# Editing a nanobody against a Larkinella lipocalin-like protein

The target was a lipocalin-like protein from Larkinella.

Target sequence: MKKVLIFLFALVTLAACKKDTEKAEEVTPKDPAAAIAGAYNVTSFSYEVNGESVVTYNKLPVTEDGVTVSAIANIEKTSEGKVSLVLLLKATGEQDQELDLGEYVAKADGSDYGIYSENGSQLAEIKSGKLDFQASGTSDGETVEIRFTGKK

Starting nanobody, numbered sequentially along the chain: EVQLVESGGGLVQPGGSLRLSCAASGFTTGPILQSWVRQAPGKGLEWIGRIFFVLFTDYNPSLKSLVTISRDNSKNTLYLQMNSLRAEDTATYYCATHGSNSIGFPPTLYWGQGTTVTVSS

Predicted complex (target, then binder):
Amino acid sequence: MKKVLIFLFALVTLAACKKDTEKAEEVTPKDPAAAIAGAYNVTSFSYEVNGESVVTYNKLPVTEDGVTVSAIANIEKTSEGKVSLVLLLKATGEQDQELDLGEYVAKADGSDYGIYSENGSQLAEIKSGKLDFQASGTSDGETVEIRFTGKK
Amino acid sequence: EVQLVESGGGLVQPGGSLRLSCAASGFTTGPILQSWVRQAPGKGLEWIGRIFFVLFTDYNPSLKSLVTISRDNSKNTLYLQMNSLRAEDTATYYCATHGSNSIGFPPTLYWGQGTTVTVSS
Repeated sequence: MKKVLIFLFALVTLAACKKDTEKAEEVTPKDPAAAIAGAYNVTSFSYEVNGESVVTYNKLPVTEDGVTVSAIANIEKTSEGKVSLVLLLKATGEQDQELDLGEYVAKADGSDYGIYSENGSQLAEIKSGKLDFQASGTSDGETVEIRFTGKK
Repeated sequence: EVQLVESGGGLVQPGGSLRLSCAASGFTTGPILQSWVRQAPGKGLEWIGRIFFVLFTDYNPSLKSLVTISRDNSKNTLYLQMNSLRAEDTATYYCATHGSNSIGFPPTLYWGQGTTVTVSS
């Protein structure tokens, strides 16, 4: 009698069982998009075309001859689990320039986060508010790679 | 729609100077990397130089002393200043731009239709 009830209840654990369901609800993460949204001060940046470095800044901001070059990566939630990523390039005395890198999927990765393309390729890690972004793509026979790091 | 329009070409005497312009419009994201390229009659494409944003320029070493690339971000216009022009600088000059008319990565390469420079007595 009791053994049969225990067997039926083991299905719930499933079970260990019923708690699986409760556990999932109790550990329901914040929306990853909301968690990573914000302005990240860019700390390094590189841009390559066909494997050739066009720009490399191992440290940003940098000031030379009275001109400060800097960048901000703006991550904005667009919907549940989705973010847009805009890179804002800055130079003293110049109008800011936006690079809209597009919309991506935000996911939790343990206590950290990742940004992914729709096809599942990982483009970024966010660990303790530190962003590490890398994307590569080919259009019209040219391969472009952008890399940057940033922090809130 | 994205457009790149070169201007400022024409006839110039040897030793003269010209400034070429490339006006960009229709980008959803402003252009980031822009280049000047030329093609002399009967020859292949020759890369002149490029500018990333407004500051970082990189030139063909053989042309570096003769040319300057600059950009006016407020007008979305790329410039090529050429000095001490020679007959061998006779060519069609094109601007090429990495940018986007849609949201996303990677940027697309766009070409203008070119402007012709003739250096002759």

All structures and outcomes here were computed rather than measured, with each predicted complex scored at its binding interface.

1. Changing leucine 109 to threonine in CDR3 lowered computed binding relative to the starting design, which remained the parent. Leucine had rested against the target's Glu142, whereas threonine hydrogen-bonded to it, and the binder's His98 gained a hydrogen bond to target Tyr47. Exposed hydrogen bonds compete with water, so these may have been worth less than the leucine's packing.

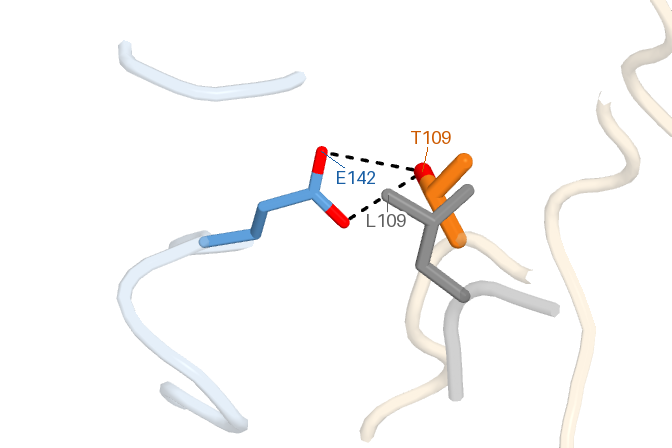
Leucine 109 to threonine beside target Glu142, with the old side chain gray, the new one orange and target residues blue. Here and below, any dashes link polar atoms that lie close in one sampled model; a bond that most other predictions lack is treated as absent in the text.

2. Isoleucine 103 to glycine, also in CDR3, was predicted to improve binding, and this variant became the parent. The isoleucine's contact with target Gly102 disappeared, and glycine only grazed target Asp100. Next door, however, the binder's Gly104 formed a main-chain hydrogen bond with that aspartate, while its Pro31 lost a backbone bond to target Gln97. Glycine's flexibility probably let the loop settle against the target's backbone.

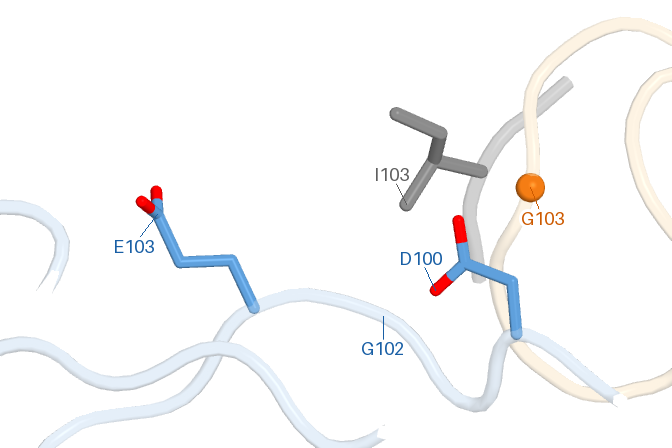
Isoleucine 103 to glycine, with target Asp100, Gly102 and Glu103.

3. Valine 54 to leucine in CDR2 gave a poorer predicted binder. Both side chains lay against target Glu94, but the neighbouring binder Phe53 came away from target Lys90 and Ala91, and binder Gly30 lost its backbone bond with target Glu98. Extra hydrocarbon presumably offered little beside a carboxylate while unsettling the loop.

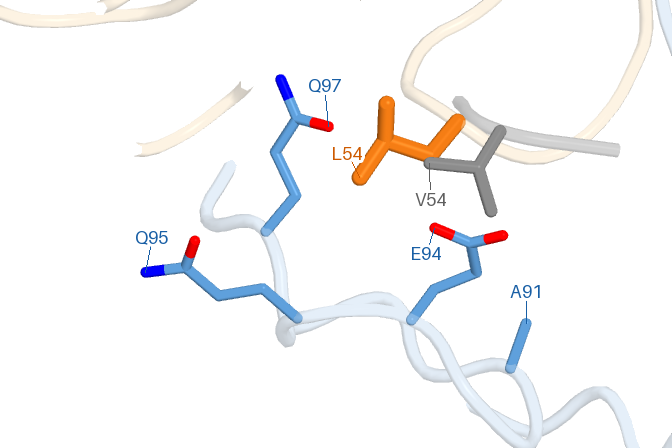
Valine 54 to leucine among target Ala91, Glu94, Gln95 and Gln97.

4. With threonine 29 changed to isoleucine in CDR1, computed binding went down sharply. Threonine had sat against target Asp100 and hydrogen-bonded to its backbone; isoleucine, which has no hydroxyl, found no stable partner. The binder's Pro31 gained packing with target Leu89, Gln97 and Leu99, but its Arg50 lost the salt bridge to target Glu52. The hydroxyl may therefore have helped position more than its own loop.

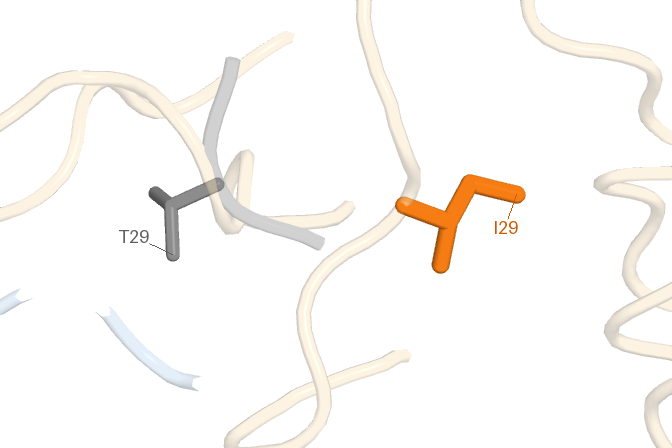
Threonine 29 to isoleucine, with the old binder superimposed on the new pose.

5. Proline 107 to isoleucine in CDR3 was superior by the score and was carried into the parent. Either residue contacted target Val144, a natural partner for a branched aliphatic side chain. Elsewhere, binder Thr28 and Leu55 reached target Asp100 and Val67, respectively, and binder Pro31 regained its bond to target Gln97, although binder Phe52 left target Val54, among other losses. A better hydrophobic fit or a freer backbone could explain the gain; the contacts did not distinguish them.

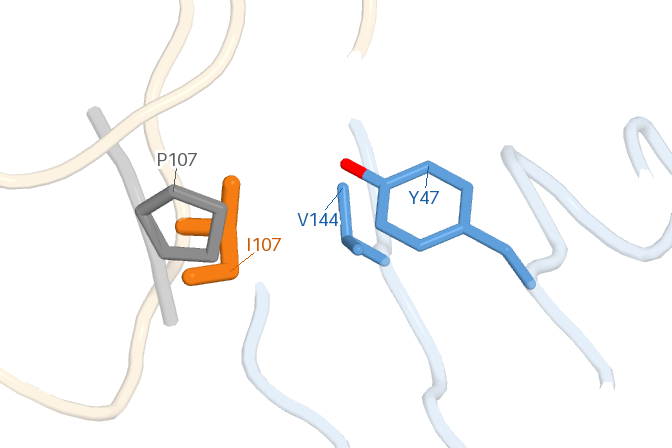
Proline 107 to isoleucine near target Tyr47 and Val144.

6. Arginine 50 to threonine in CDR2 was predicted to impair binding severely. Arginine had formed the salt bridge with target Glu52 and leaned on target Val54, whereas the short, neutral threonine merely brushed that valine. The binder's Ile32 also parted from target Tyr47. Both reach and positive charge seem to have mattered here.

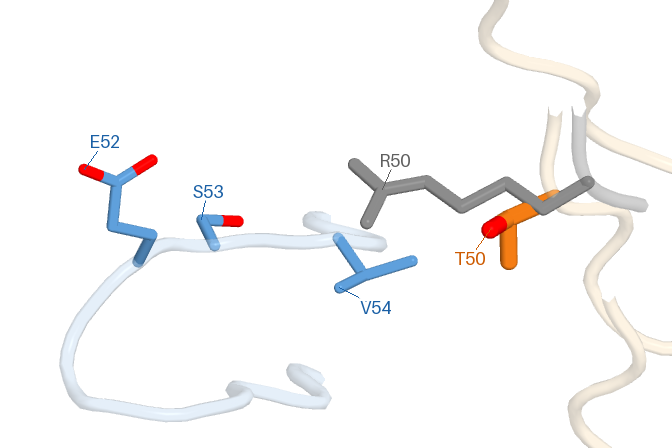
Arginine 50 to threonine, with target Glu52, Ser53 and Val54.

7. Proline 106 to leucine in CDR3 was inferior to the parent by the score. The proline ring had nestled against target Gly137 and Ser139, but leucine held no consistent contact, and binder Phe105 lost target Phe133. New packing by binder Thr29 and His98 did not compensate. A compact ring that restrains the backbone probably suited this stretch of small target residues.

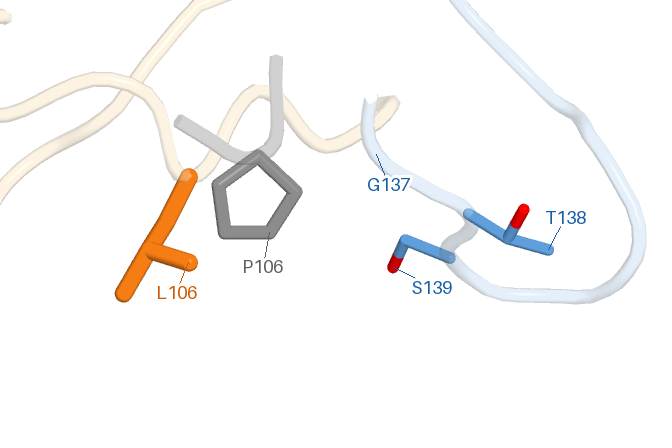
Proline 106 to leucine alongside target Gly137, Thr138 and Ser139.

8. Computed binding went down when glycine 104 in CDR3 was changed to valine. The main-chain bond with target Asp100 gave way to backbone hydrogen bonds and packing with target Leu101 and Tyr104. That looked richer locally, but binder Pro106 lost target Gly137 and Ser139, and binder Phe105 traded target Phe133 for Gly137. Making room for a side chain apparently cost the rest of the loop its fit.

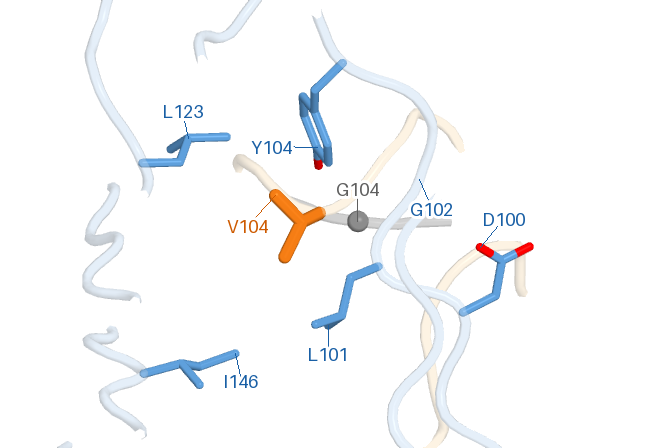
Glycine 104 to valine, with target residues including Asp100, Leu101 and Tyr104.

9. Leucine 33 to valine in CDR1 made a much poorer predicted binder. Valine still touched the same target residues, Tyr47 and Val54, so the local contacts did not explain the size of the drop. The losses appeared in CDR3, where Phe105 left target Phe133 and Pro106 left target Gly137 and Ser139. Perhaps the shorter side chain could reach its partners only at some cost to the wider fit.

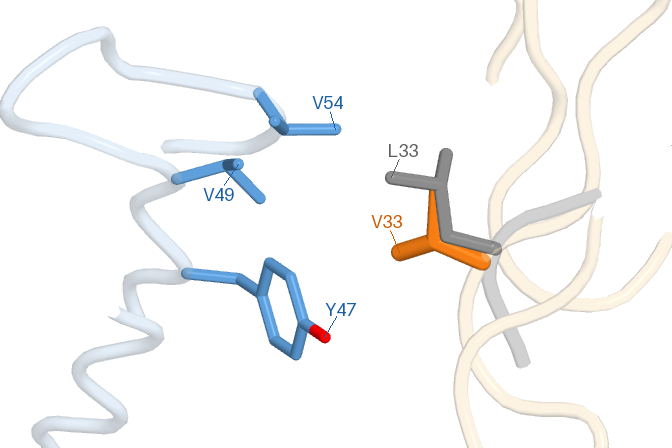
Leucine 33 to valine beside target Tyr47, Val49 and Val54.

10. Changing valine 54 to asparagine in CDR2 raised computed binding, and the edit joined Gly103 and Ile107 in the parent. Asparagine kept valine's packing against target Glu94 and added a hydrogen bond to it, plausibly because an amide suits an acidic neighbour better than hydrocarbon does. Binder Phe53 gained target Leu99, and framework Asn73 bonded to target Gln97. The losses included binder Pro31's bond to that glutamine and binder Phe52's contact with target Leu89.

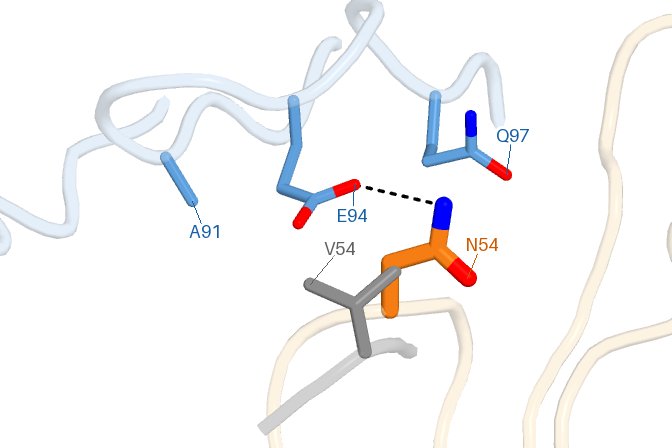
Valine 54 to asparagine, with target Ala91, Glu94 and Gln97.

11. Aspartate 58 to asparagine in CDR2 was far inferior by the score. Aspartate had no persistent target contact, and asparagine only skimmed target Val54. Yet the binder's Asn54, His98 and Thr108 lost their packing against target Glu94, Glu142 and Ser139, respectively. Contacts at position 58 did not account for this, though the charge may have helped organize the binder itself.

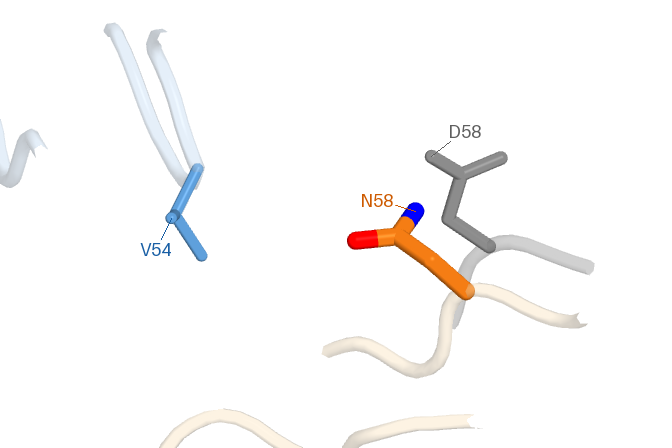
Aspartate 58 to asparagine near target Val54.

12. Threonine 108 to lysine in CDR3 sent computed binding down steeply. Lysine met target Ser139 just as threonine had, but in CDR2 Phe52 lost target Phe45 and Tyr47, and Phe53 lost target Gln97. Fresh contacts, including those of binder Thr29 and Gly30, did not make up the difference. The lost aromatic packing was a likely cause, although its link to the lysine was unclear.

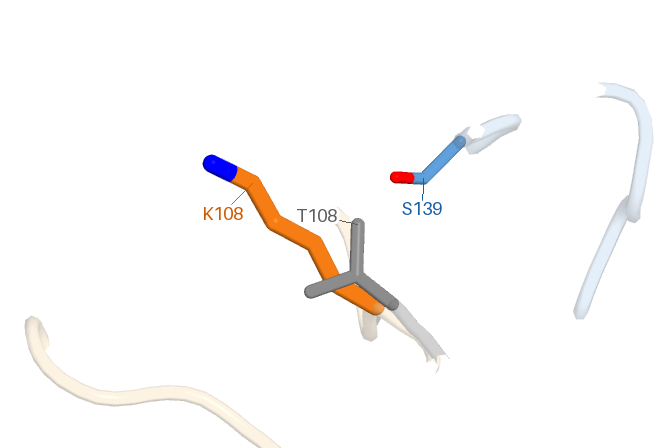
Threonine 108 to lysine next to target Ser139.

13. Leucine 33 to glutamine in CDR1 was predicted to impair binding greatly. Glutamine stayed against target Tyr47 but gave up target Val54, and binder Asn54 no longer lay against target Glu94. Binder Phe56, His98 and Phe105 picked up contacts without rescuing the variant. Taken with the valine result, this suggested that the site favored both leucine's length and its nonpolar tip.

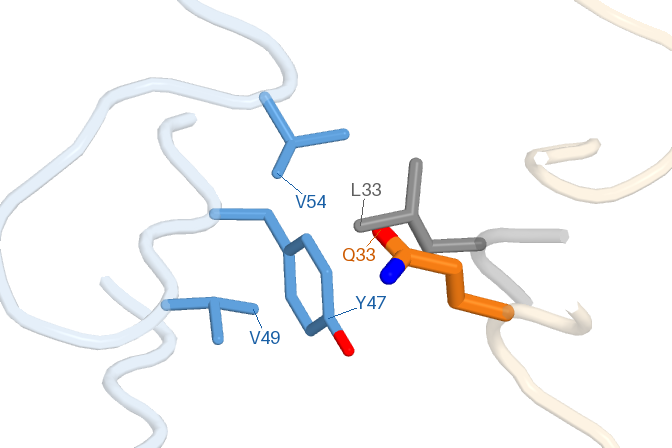
Leucine 33 to glutamine, with target Tyr47, Val49 and Val54.

14. Glycine 30 to serine in CDR1 yielded a poorer predicted binder. Glycine had no lasting target contact in this parent, and serine added a hydrogen bond to target Gln97. However, framework Asn73 lost its own bond to that glutamine, and binder Thr29 let go of the backbone of target Asp100. Despite CDR3 gains at target Ser139, the new bond seems to have displaced more useful ones.

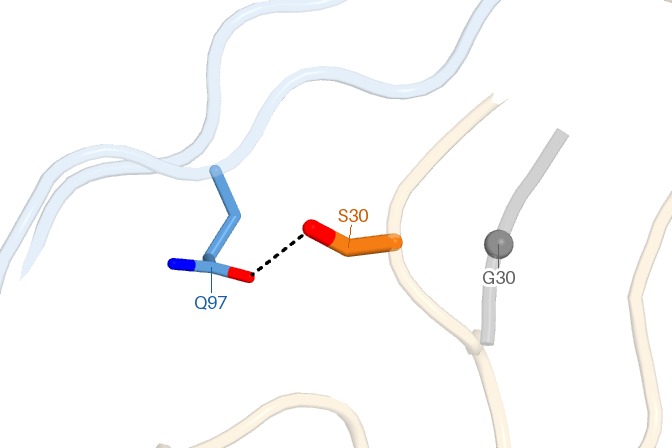
Glycine 30 to serine near target Gln97, with the old binder superimposed on the new pose.

15. Computed binding fell a long way on changing phenylalanine 56 to alanine in CDR2. The ring had covered target Val55, while the methyl group kept no regular contact. Binder Arg50 also lost its salt bridge, and binder Phe52 exchanged target Phe45 and Tyr47 for Val54. Phe56 probably helped seat CDR2 as well as burying hydrophobic surface of its own.

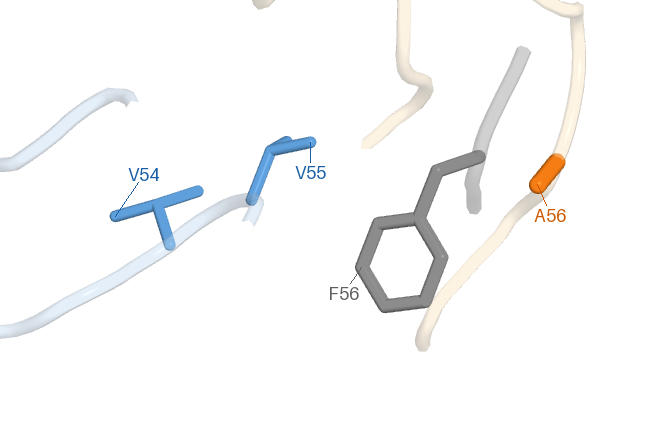
Phenylalanine 56 to alanine beside target Val54 and Val55.

16. Phenylalanine 52 to leucine in CDR2 proved markedly inferior by the score. Leucine retained target Tyr47 and Val55 and added target Val54, but lost target Phe45, and the binder shifted on the target. The binder's Thr29 hydrogen bond, Arg50 salt bridge and Asn54 packing all went too. Hydrophobicity alone appeared insufficient in this aromatic patch, where a broad, flat ring may have fixed the orientation.

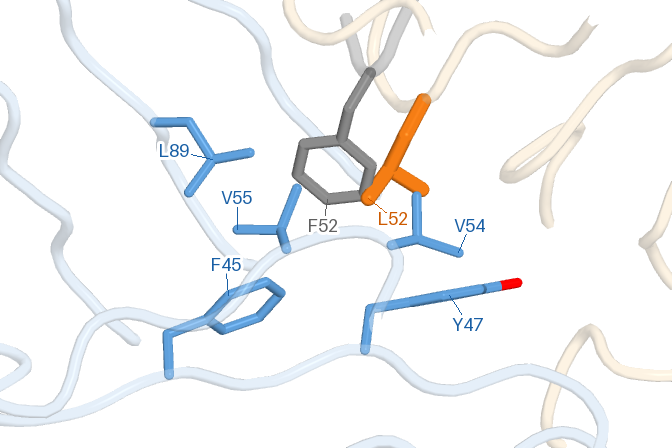
Phenylalanine 52 to leucine among target Phe45, Tyr47, Val54, Val55 and Leu89.

17. Leucine 55 to tryptophan in CDR2 produced a far poorer predicted binder. Leucine had touched target Leu89 and Ala91. Tryptophan spread across target Phe45, Tyr57, Val69, Ala71 and Leu89, with hydrogen bonds to Tyr57 and the Lys90 backbone. Meanwhile CDR3 gained some contacts, but its His98, Phe105 and Thr108 lost packing with target Glu142, Ser136 and Ser139, respectively. Accommodating the bulky indole may have strained the fit elsewhere.

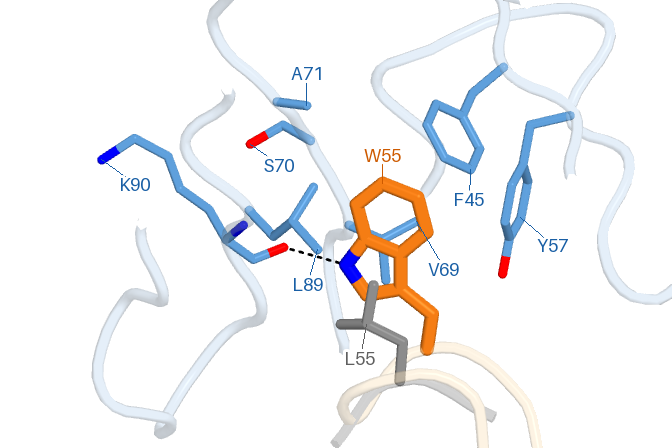
Leucine 55 to tryptophan, with target residues including Phe45, Tyr57, Val69, Leu89 and Lys90.

The best design was variant 10, a far better predicted binder than the start. It combined isoleucine 103 to glycine, proline 107 to isoleucine and valine 54 to asparagine.

Final sequence: EVQLVESGGGLVQPGGSLRLSCAASGFTTGPILQSWVRQAPGKGLEWIGRIFFNLFTDYNPSLKSLVTISRDNSKNTLYLQMNSLRAEDTATYYCATHGSNSGGFPITLYWGQGTTVTVSS

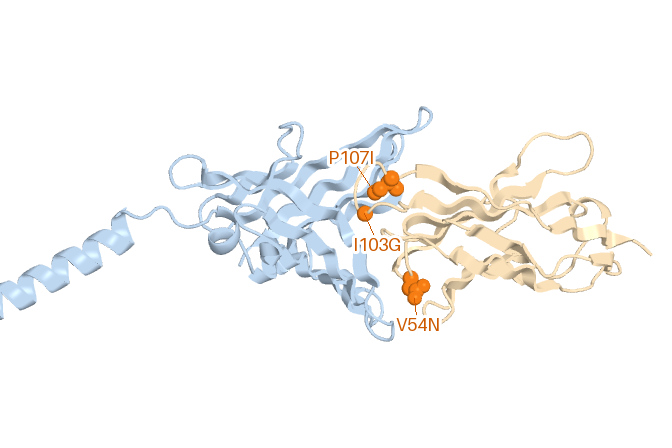
The whole final complex, with the target pale blue, the binder pale orange and the side chains that differ from the start as orange spheres.

Against this target, the predictions favored well-fitted hydrophobic side chains over the strand residues Phe45, Tyr47, Val54 and Val55, supplied by leucine at binder position 33 and phenylalanines at 52 and 56. Leucine was preferred to tryptophan at binder position 55, beside target Leu89 and Ala91. Around these, they favored specific polar partners: the binder's Arg50 for target Glu52, its Asn54 amide for target Glu94, and its Thr29 hydroxyl for the backbone of target Asp100.

In CDR3, the predictions favored glycines at 103 and 104 for main-chain bonding with target Asp100, proline at 106 against target Gly137, isoleucine at 107 against target Val144, threonine at 108 by target Ser139 and leucine at 109 along target Glu142. They argued against trimming the hydrophobic anchors, removing the polar ones, or assuming that binder residues without target contacts, such as Gly30 and Asp58, were free to change. Added bulk or hydrogen bonds at one position often came with lost contacts in another loop and weaker predicted binding overall.